# Side-chain edits in a minibinder against ribosomal protein uS8

The target was small ribosomal subunit protein uS8 from Dehalococcoides mccartyi.

Target sequence: MISDPIADMLTRIRNGVMARHEVVIMPASRMKQYLAKVMKQEGFIAGYEVIGAKPKRQLKIVLRYDEGGASFVSGLERISKPGLRVYVQRGEIPRVYGGLGVAIVSTSKGVMTGSQAWRQGLGGELLCKVW

Starting binder: QQQEQENRERQLRALEEYRRAIEERLRRRGYGEEGEQYMRQIDIMMRRMIERTMAVIREGEITPEEFEERMAEFIEWEEEIEERERRRRRRQ

Folding the sequences together gives this model.
Amino acid sequence: MISDPIADMLTRIRNGVMARHEVVIMPASRMKQYLAKVMKQEGFIAGYEVIGAKPKRQLKIVLRYDEGGASFVSGLERISKPGLRVYVQRGEIPRVYGGLGVAIVSTSKGVMTGSQAWRQGLGGELLCKVW
Amino acid sequence: QQQEQENRERQLRALEEYRRAIEERLRRRGYGEEGEQYMRQIDIMMRRMIERTMAVIREGEITPEEFEERMAEFIEWEEEIEERERRRRRRQ
Repeated sequence: MISDPIADMLTRIRNGVMARHEVVIMPASRMKQYLAKVMKQEGFIAGYEVIGAKPKRQLKIVLRYDEGGASFVSGLERISKPGLRVYVQRGEIPRVYGGLGVAIVSTSKGVMTGSQAWRQGLGGELLCKVW
Repeated sequence: QQQEQENRERQLRALEEYRRAIEERLRRRGYGEEGEQYMRQIDIMMRRMIERTMAVIREGEITPEEFEERMAEFIEWEEEIEERERRRRRRQ
């Protein structure tokens, strides 16, 4: 049993990047798909898709590297955890490297970047930071 | 490829403006070893942001105009936070 599936997802991505893998695979979930969508929209990953059949569907994430072989993901940090949730109001949403990375927030209107939440006047659960 | 070059140049100008704003903020608080290391990381992240953005623009996820709007909003957000810190310091 994985006690923090989001932390597991971030660790799998980090390890895949360090090993220069083309893809990482993990058990699928809706939250992981929402996170992958944000990461794709921000350009950190090349894509994602759900593969396989129920009950063992997998989330396949296609990693992205530049021409020099450097990953577009420099780091990932889990913030809110099952044992210690972190909620932020609009004014408390952190900048990640002056805004060059992203905070990902779960809001009443969906999972989005901190900038998107700020723009909409929303706060929520601060899930992670990606840069 | 001419359009992609123009998009890259526009993004570089926007990112340079953002870098300048960050550098000015650090100068007000006093440069130190930590400030220099932070600026080096900002330079690295700027290069990576440019490459990320070019990829998503090429893929049609966002337009160059949407990227510029995001950067302007980040600058506004950073200035709002700095103003709050400035008011807090003046109360001392």

All structures and binding effects were computed, not measured, and may be mistaken.

## Trp77→Leu + Arg84→His

Following Trp77→Leu + Arg84→His in helix 3, the complex showed essentially unchanged predicted binding. Trp77 had covered target Ile93, Pro94, Arg95, Gly114, Ser115 and Trp118; the smaller leucine met target Gly98 and Leu100 in a shifted pose. His84 lost arginine's hydrogen bond to the target Gly91 backbone. A new salt bridge from binder Glu76 to target Arg95 may have compensated. Neither edit was kept.

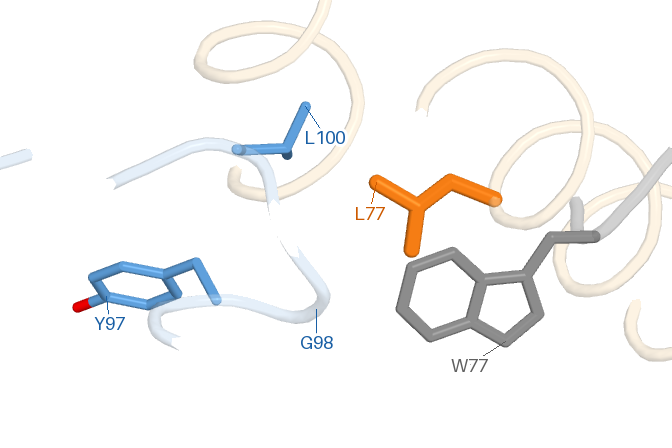
Trp77→Leu near target Tyr97, Gly98 and Leu100, with the old binder laid onto the new pose (old side chain gray, new orange, target blue). Throughout, dashed lines are the polar contacts of just the one model drawn; the text follows the consensus of the predictions, so the two can differ.

## Ala55→Val

In predicted binding, Ala55→Val left the binder on par with the running best. The larger helix 2 side chain packed against target Arg64 and Phe72, which alanine had only grazed. However, the pose shifted and binder Glu51 lost its packing on that phenylalanine, possibly cancelling the gain. Alanine stayed.

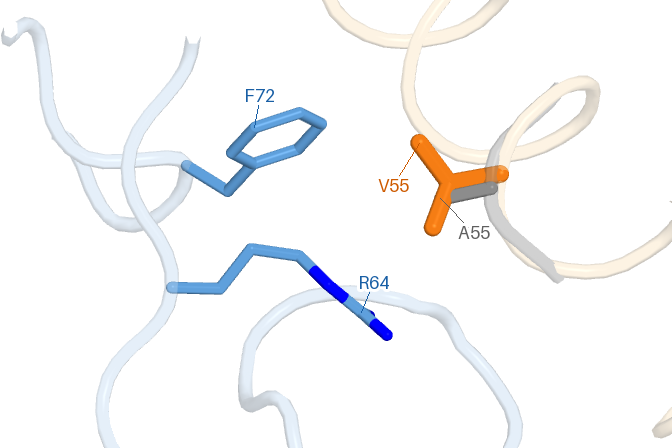
Ala55→Val beside target Arg64 and Phe72.

## Arg52→Phe + Phe74→Tyr

Predicted binding worsened with Arg52→Phe + Phe74→Tyr, and the pair was dropped. The variant could not be placed reliably on the target. Arg52, in helix 2, had hydrogen-bonded to the backbone of target Glu42 and Leu100 while lying against Gly43, Phe44 and Phe72. Phenylalanine cannot make such bonds, but the hydroxyl added at position 74, by target Gly99, could also have been responsible.

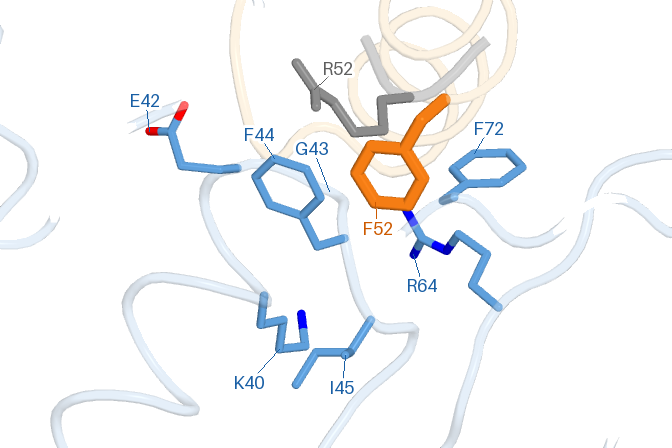
Arg52→Phe laid onto the earlier pose, near target Glu42, Gly43, Phe44 and Phe72.

## Trp77→Glu

The result for Trp77→Glu was that computed binding held steady. Glutamate gave up most of the indole's broad packing but still touched target Trp118 and formed a salt bridge with target Arg95. Charge pairing apparently substituted for surface coverage. The edit was not retained.

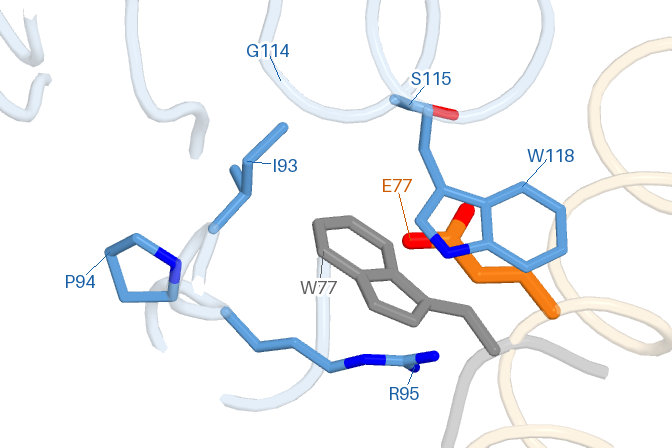
Trp77→Glu among target Ile93, Arg95, Ser115 and Trp118.

## Glu59→Ser + Glu73→Ser

The Glu59→Ser + Glu73→Ser variant's predicted affinity stayed level with the running best. The short serines lost the salt bridges from Glu59 (helix 2) to target Arg64 and from Glu73 (helix 3) to target Arg119, suggesting that these pairings were dispensable here. The glutamates remained.

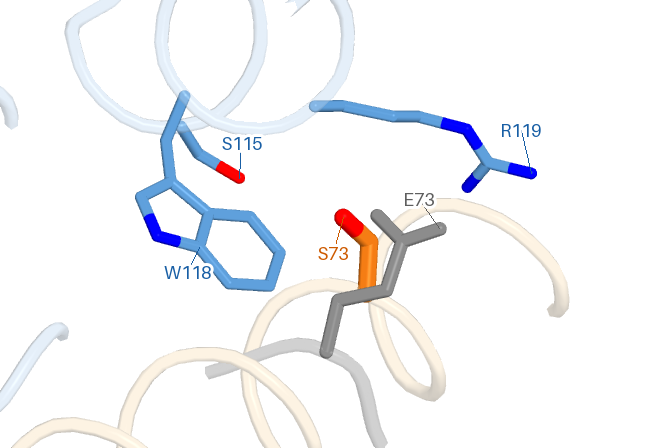
Glu73→Ser near target Ser115, Trp118 and Arg119.

## Arg48→Tyr

Following Arg48→Tyr, the modelled complex showed improved binding, and this step set a new running best. In helix 2, arginine had brushed target Ser71 and Ser74, and tyrosine lay just as loosely by target Ala70 and Ser74. The contacts did not explain the gain.

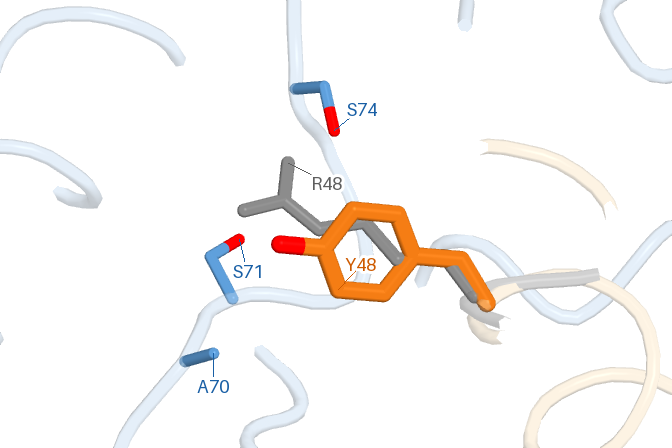
Arg48→Tyr near target Ala70, Ser71 and Ser74.

## Glu51→Ala

For target binding, Glu51→Ala was predicted to make the binder inferior to the running best. Either side chain packed from helix 2 against target Phe72, although binder Ile42 lost contact with target Tyr97. Removing a polar group may have mattered, but the cause was unclear. Glutamate stayed.

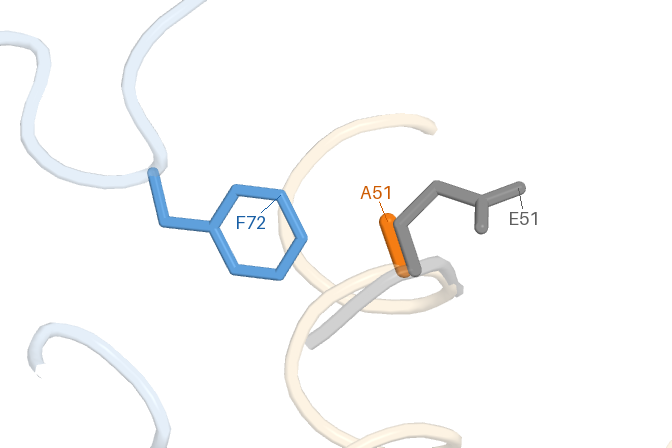
Glu51→Ala beside target Phe72.

## Ile42→Phe + Val56→Leu

Computed binding improved with Ile42→Phe + Val56→Leu, and both helix 2 edits were carried forward. Isoleucine had rested on target Tyr97 and Leu100, whereas the ring lay on Gly98 and Leu100. Leucine packed against target Gln41, Glu42 and Gly43, which valine had scarcely reached. Larger hydrophobic groups plausibly fitted the surface left open by these glycines, though their contributions could not be separated.

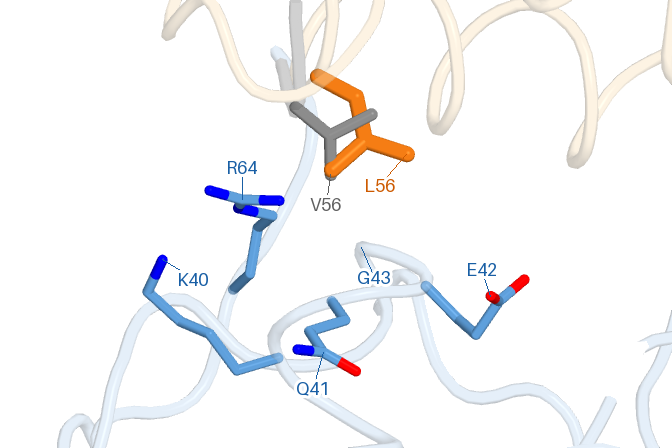
Val56→Leu near target Gln41, Glu42 and Gly43.

## Met49→Phe

The outcome for Met49→Phe was stronger predicted binding, and it joined the running best. Both side chains packed from helix 2 onto target Leu100, but the rigid ring may have covered it better. Binder Ala55 also gained contact with target Phe72, while helix 3 lost some packing.

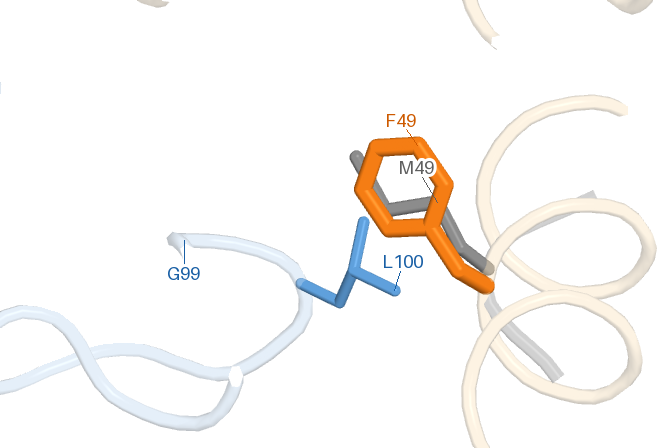
Met49→Phe beside target Gly99 and Leu100.

## Tyr48→Arg

The Tyr48→Arg variant's predicted affinity sank far below the running best. The restored arginine hydrogen-bonded to target Ser74, which tyrosine had hardly touched, but binder Phe42 lost contact with target Gly98. As in the forward edit, tyrosine was favored for reasons its own contacts did not reveal, and it was kept.

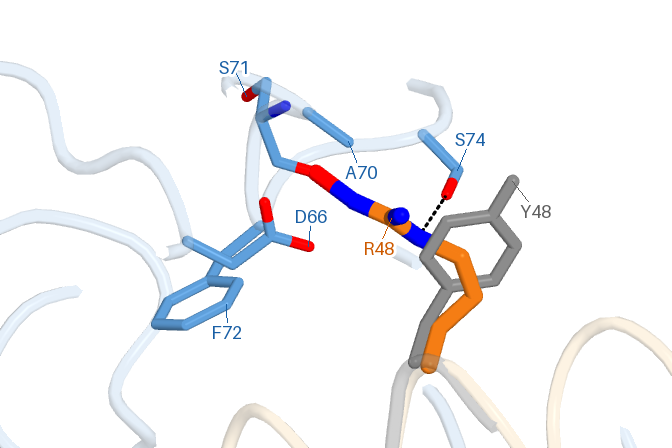
Tyr48→Arg near target Ala70, Ser71, Phe72 and Ser74.

## Met45→Leu

Following Met45→Leu, the complex showed severely impaired predicted binding. Leucine in helix 2 met the same target residues as methionine: Tyr97, Leu100 and Trp131. Its branched shape may have fitted this hydrophobic patch less well than a flexible, unbranched chain, and binder Phe42 again lost target Gly98. Methionine was retained.

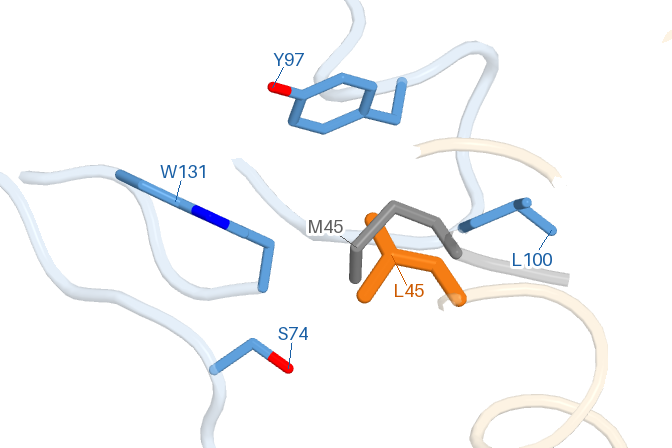
Met45→Leu among target Tyr97, Leu100 and Trp131.

## Phe42→Leu + Glu78→Gln

In modelled binding, Phe42→Leu + Glu78→Gln made the binder far inferior to the running best. Leucine kept target Tyr97 and Leu100 but missed Gly98. In helix 3, neutral glutamine lost glutamate's salt bridge and most of its packing with target Arg95. Either loss could have driven the decline, and both edits were discarded.

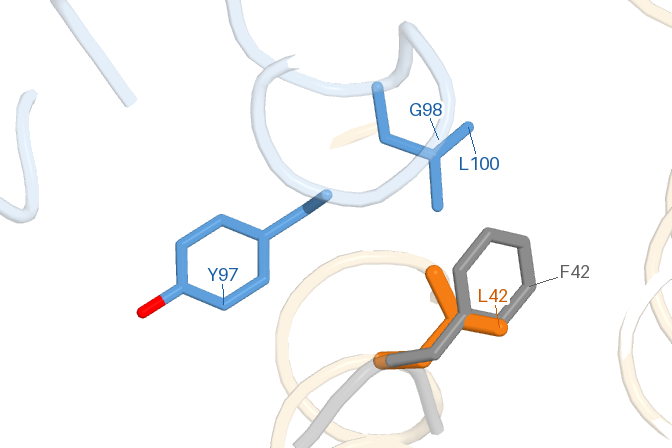
Phe42→Leu near target Tyr97, Gly98 and Leu100.

## Ile81→Lys + Arg84→Lys

Predicted binding weakened with Ile81→Lys + Arg84→Lys in helix 3. Isoleucine had lightly touched target Arg95, and Lys81 pressed a positive charge against it, which was probably repulsive. Arg84 had itself been near the like charge of target Arg90, while Lys84 only skimmed target Gly91. The pair was not kept.

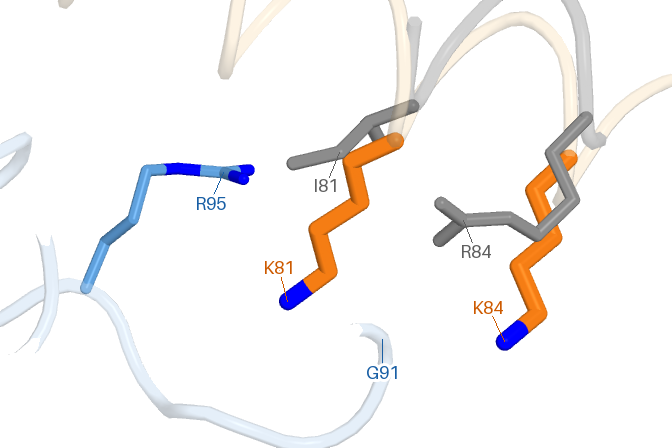
Ile81→Lys and Arg84→Lys near target Gly91 and Arg95.

## Glu61→Ser + Phe74→Gln

For Glu61→Ser + Phe74→Gln, the prediction was that binding improved, and both edits entered the running best. Ser61, in a binder loop, gave up the salt bridge to target Lys40. In helix 3, Phe74 had rested on target Gly99, whereas glutamine hydrogen-bonded to target Arg95 and Ser115. The amide plausibly suited these polar neighbors, although neither edit was tested alone.

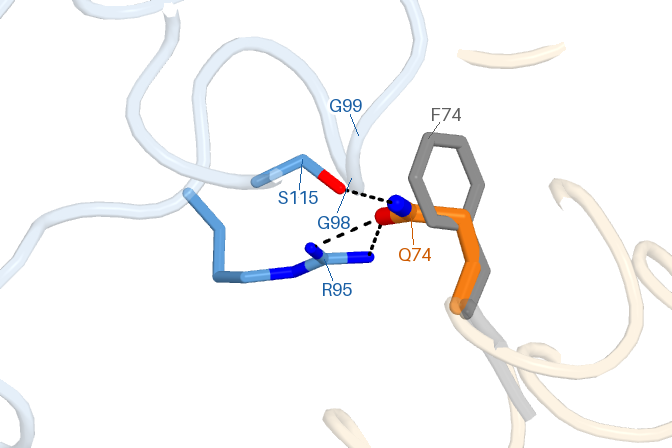
Phe74→Gln among target Arg95, Gly98, Gly99 and Ser115.

## Gln74→Met + Glu76→Lys

The Gln74→Met + Glu76→Lys variant's expected affinity fell below the running best, so neither edit was kept. Methionine lay on target Gly99 and had a backbone hydrogen bond with target Arg95, but lost the bond to Ser115. Lys76 packed on target Trp118 as glutamate had, while reversing the charge facing an arginine-rich surface. Either change may have been costly.

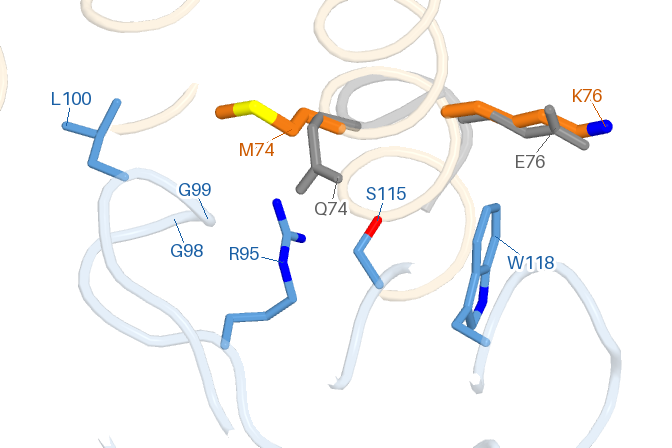
Gln74→Met and Glu76→Lys near target Arg95, Gly99, Ser115 and Trp118.

## Glu51→Ser

Following Glu51→Ser, the complex showed about the same predicted binding, and the edit was left out. Glutamate by now made only glancing contact with target Phe72, as did serine. The charge seemed unnecessary; the contrast with alanine could have reflected serine's polarity or the intervening edits.

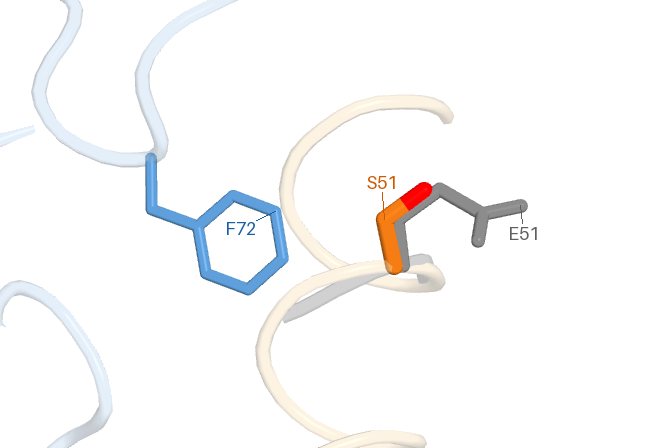
Glu51→Ser beside target Phe72.

## Glu59→Ile + Glu73→Gln

In computed binding, Glu59→Ile + Glu73→Gln left the binder inferior to the running best, and the pair was dropped. The salt bridges to target Arg64 and Arg119 disappeared, though Gln73 still packed on the latter. Since serines had been tolerated earlier, charge loss alone was an incomplete explanation. Binder Tyr18 and Gln74 also lost hydrogen bonds to target Arg95, which may have mattered more.

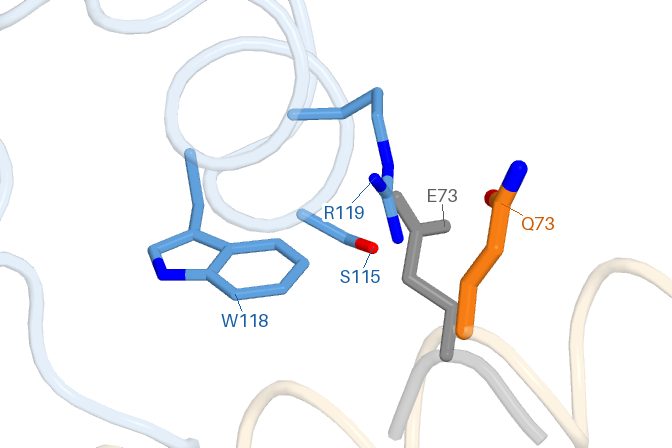
Glu73→Gln near target Ser115, Trp118 and Arg119.

## Overall best design

The best design carried Ile42→Phe + Arg48→Tyr + Met49→Phe + Val56→Leu + Glu61→Ser + Phe74→Gln. It was predicted to bind far better than the start, with a confidently modelled interface.

Final binder: QQQEQENRERQLRALEEYRRAIEERLRRRGYGEEGEQYMRQFDIMMRYFIERTMALIREGSITPEEFEERMAEQIEWEEEIEERERRRRRRQ

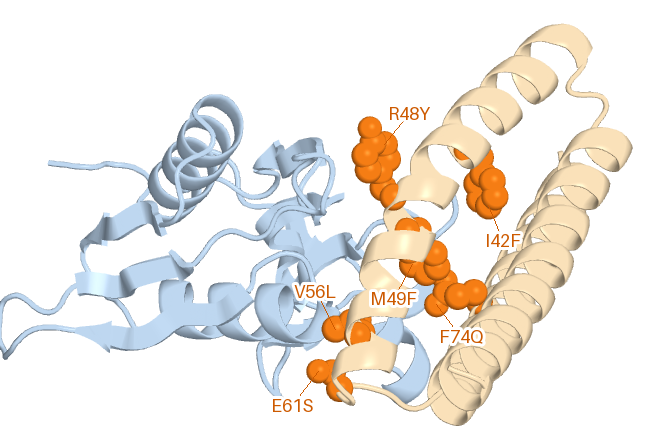
The final complex, with the target pale blue, the binder pale orange and side chains differing from the start as orange spheres.

## What the target wants from a binder

The predictions favored hydrophobic helix 2 residues around target Tyr97, Gly98, Leu100 and Trp131: methionine at binder position 45 and phenylalanine at 49 and, on paired evidence, 42. Further along, the best design used Arg52 for backbone hydrogen bonds and Leu56 against target Glu42 and Gly43. Tyrosine was preferred to arginine at 48 despite little direct contact.

On helix 3, the predictions favored polar or acidic partners for target Arg95, notably Gln74 and Glu78, though these were varied only in pairs. Position 77 accepted tryptophan or glutamate, and serines were tolerated at 51, 59, 61 and 73.

The clearest edits to avoid were leucine at 45, arginine at 48 and alanine at 51. Pairs that removed Arg52, replaced Phe42 and Glu78, put lysine at 76 or 81, or combined Ile59 with Gln73 were also disfavored. An added contact did not by itself ensure better predicted binding.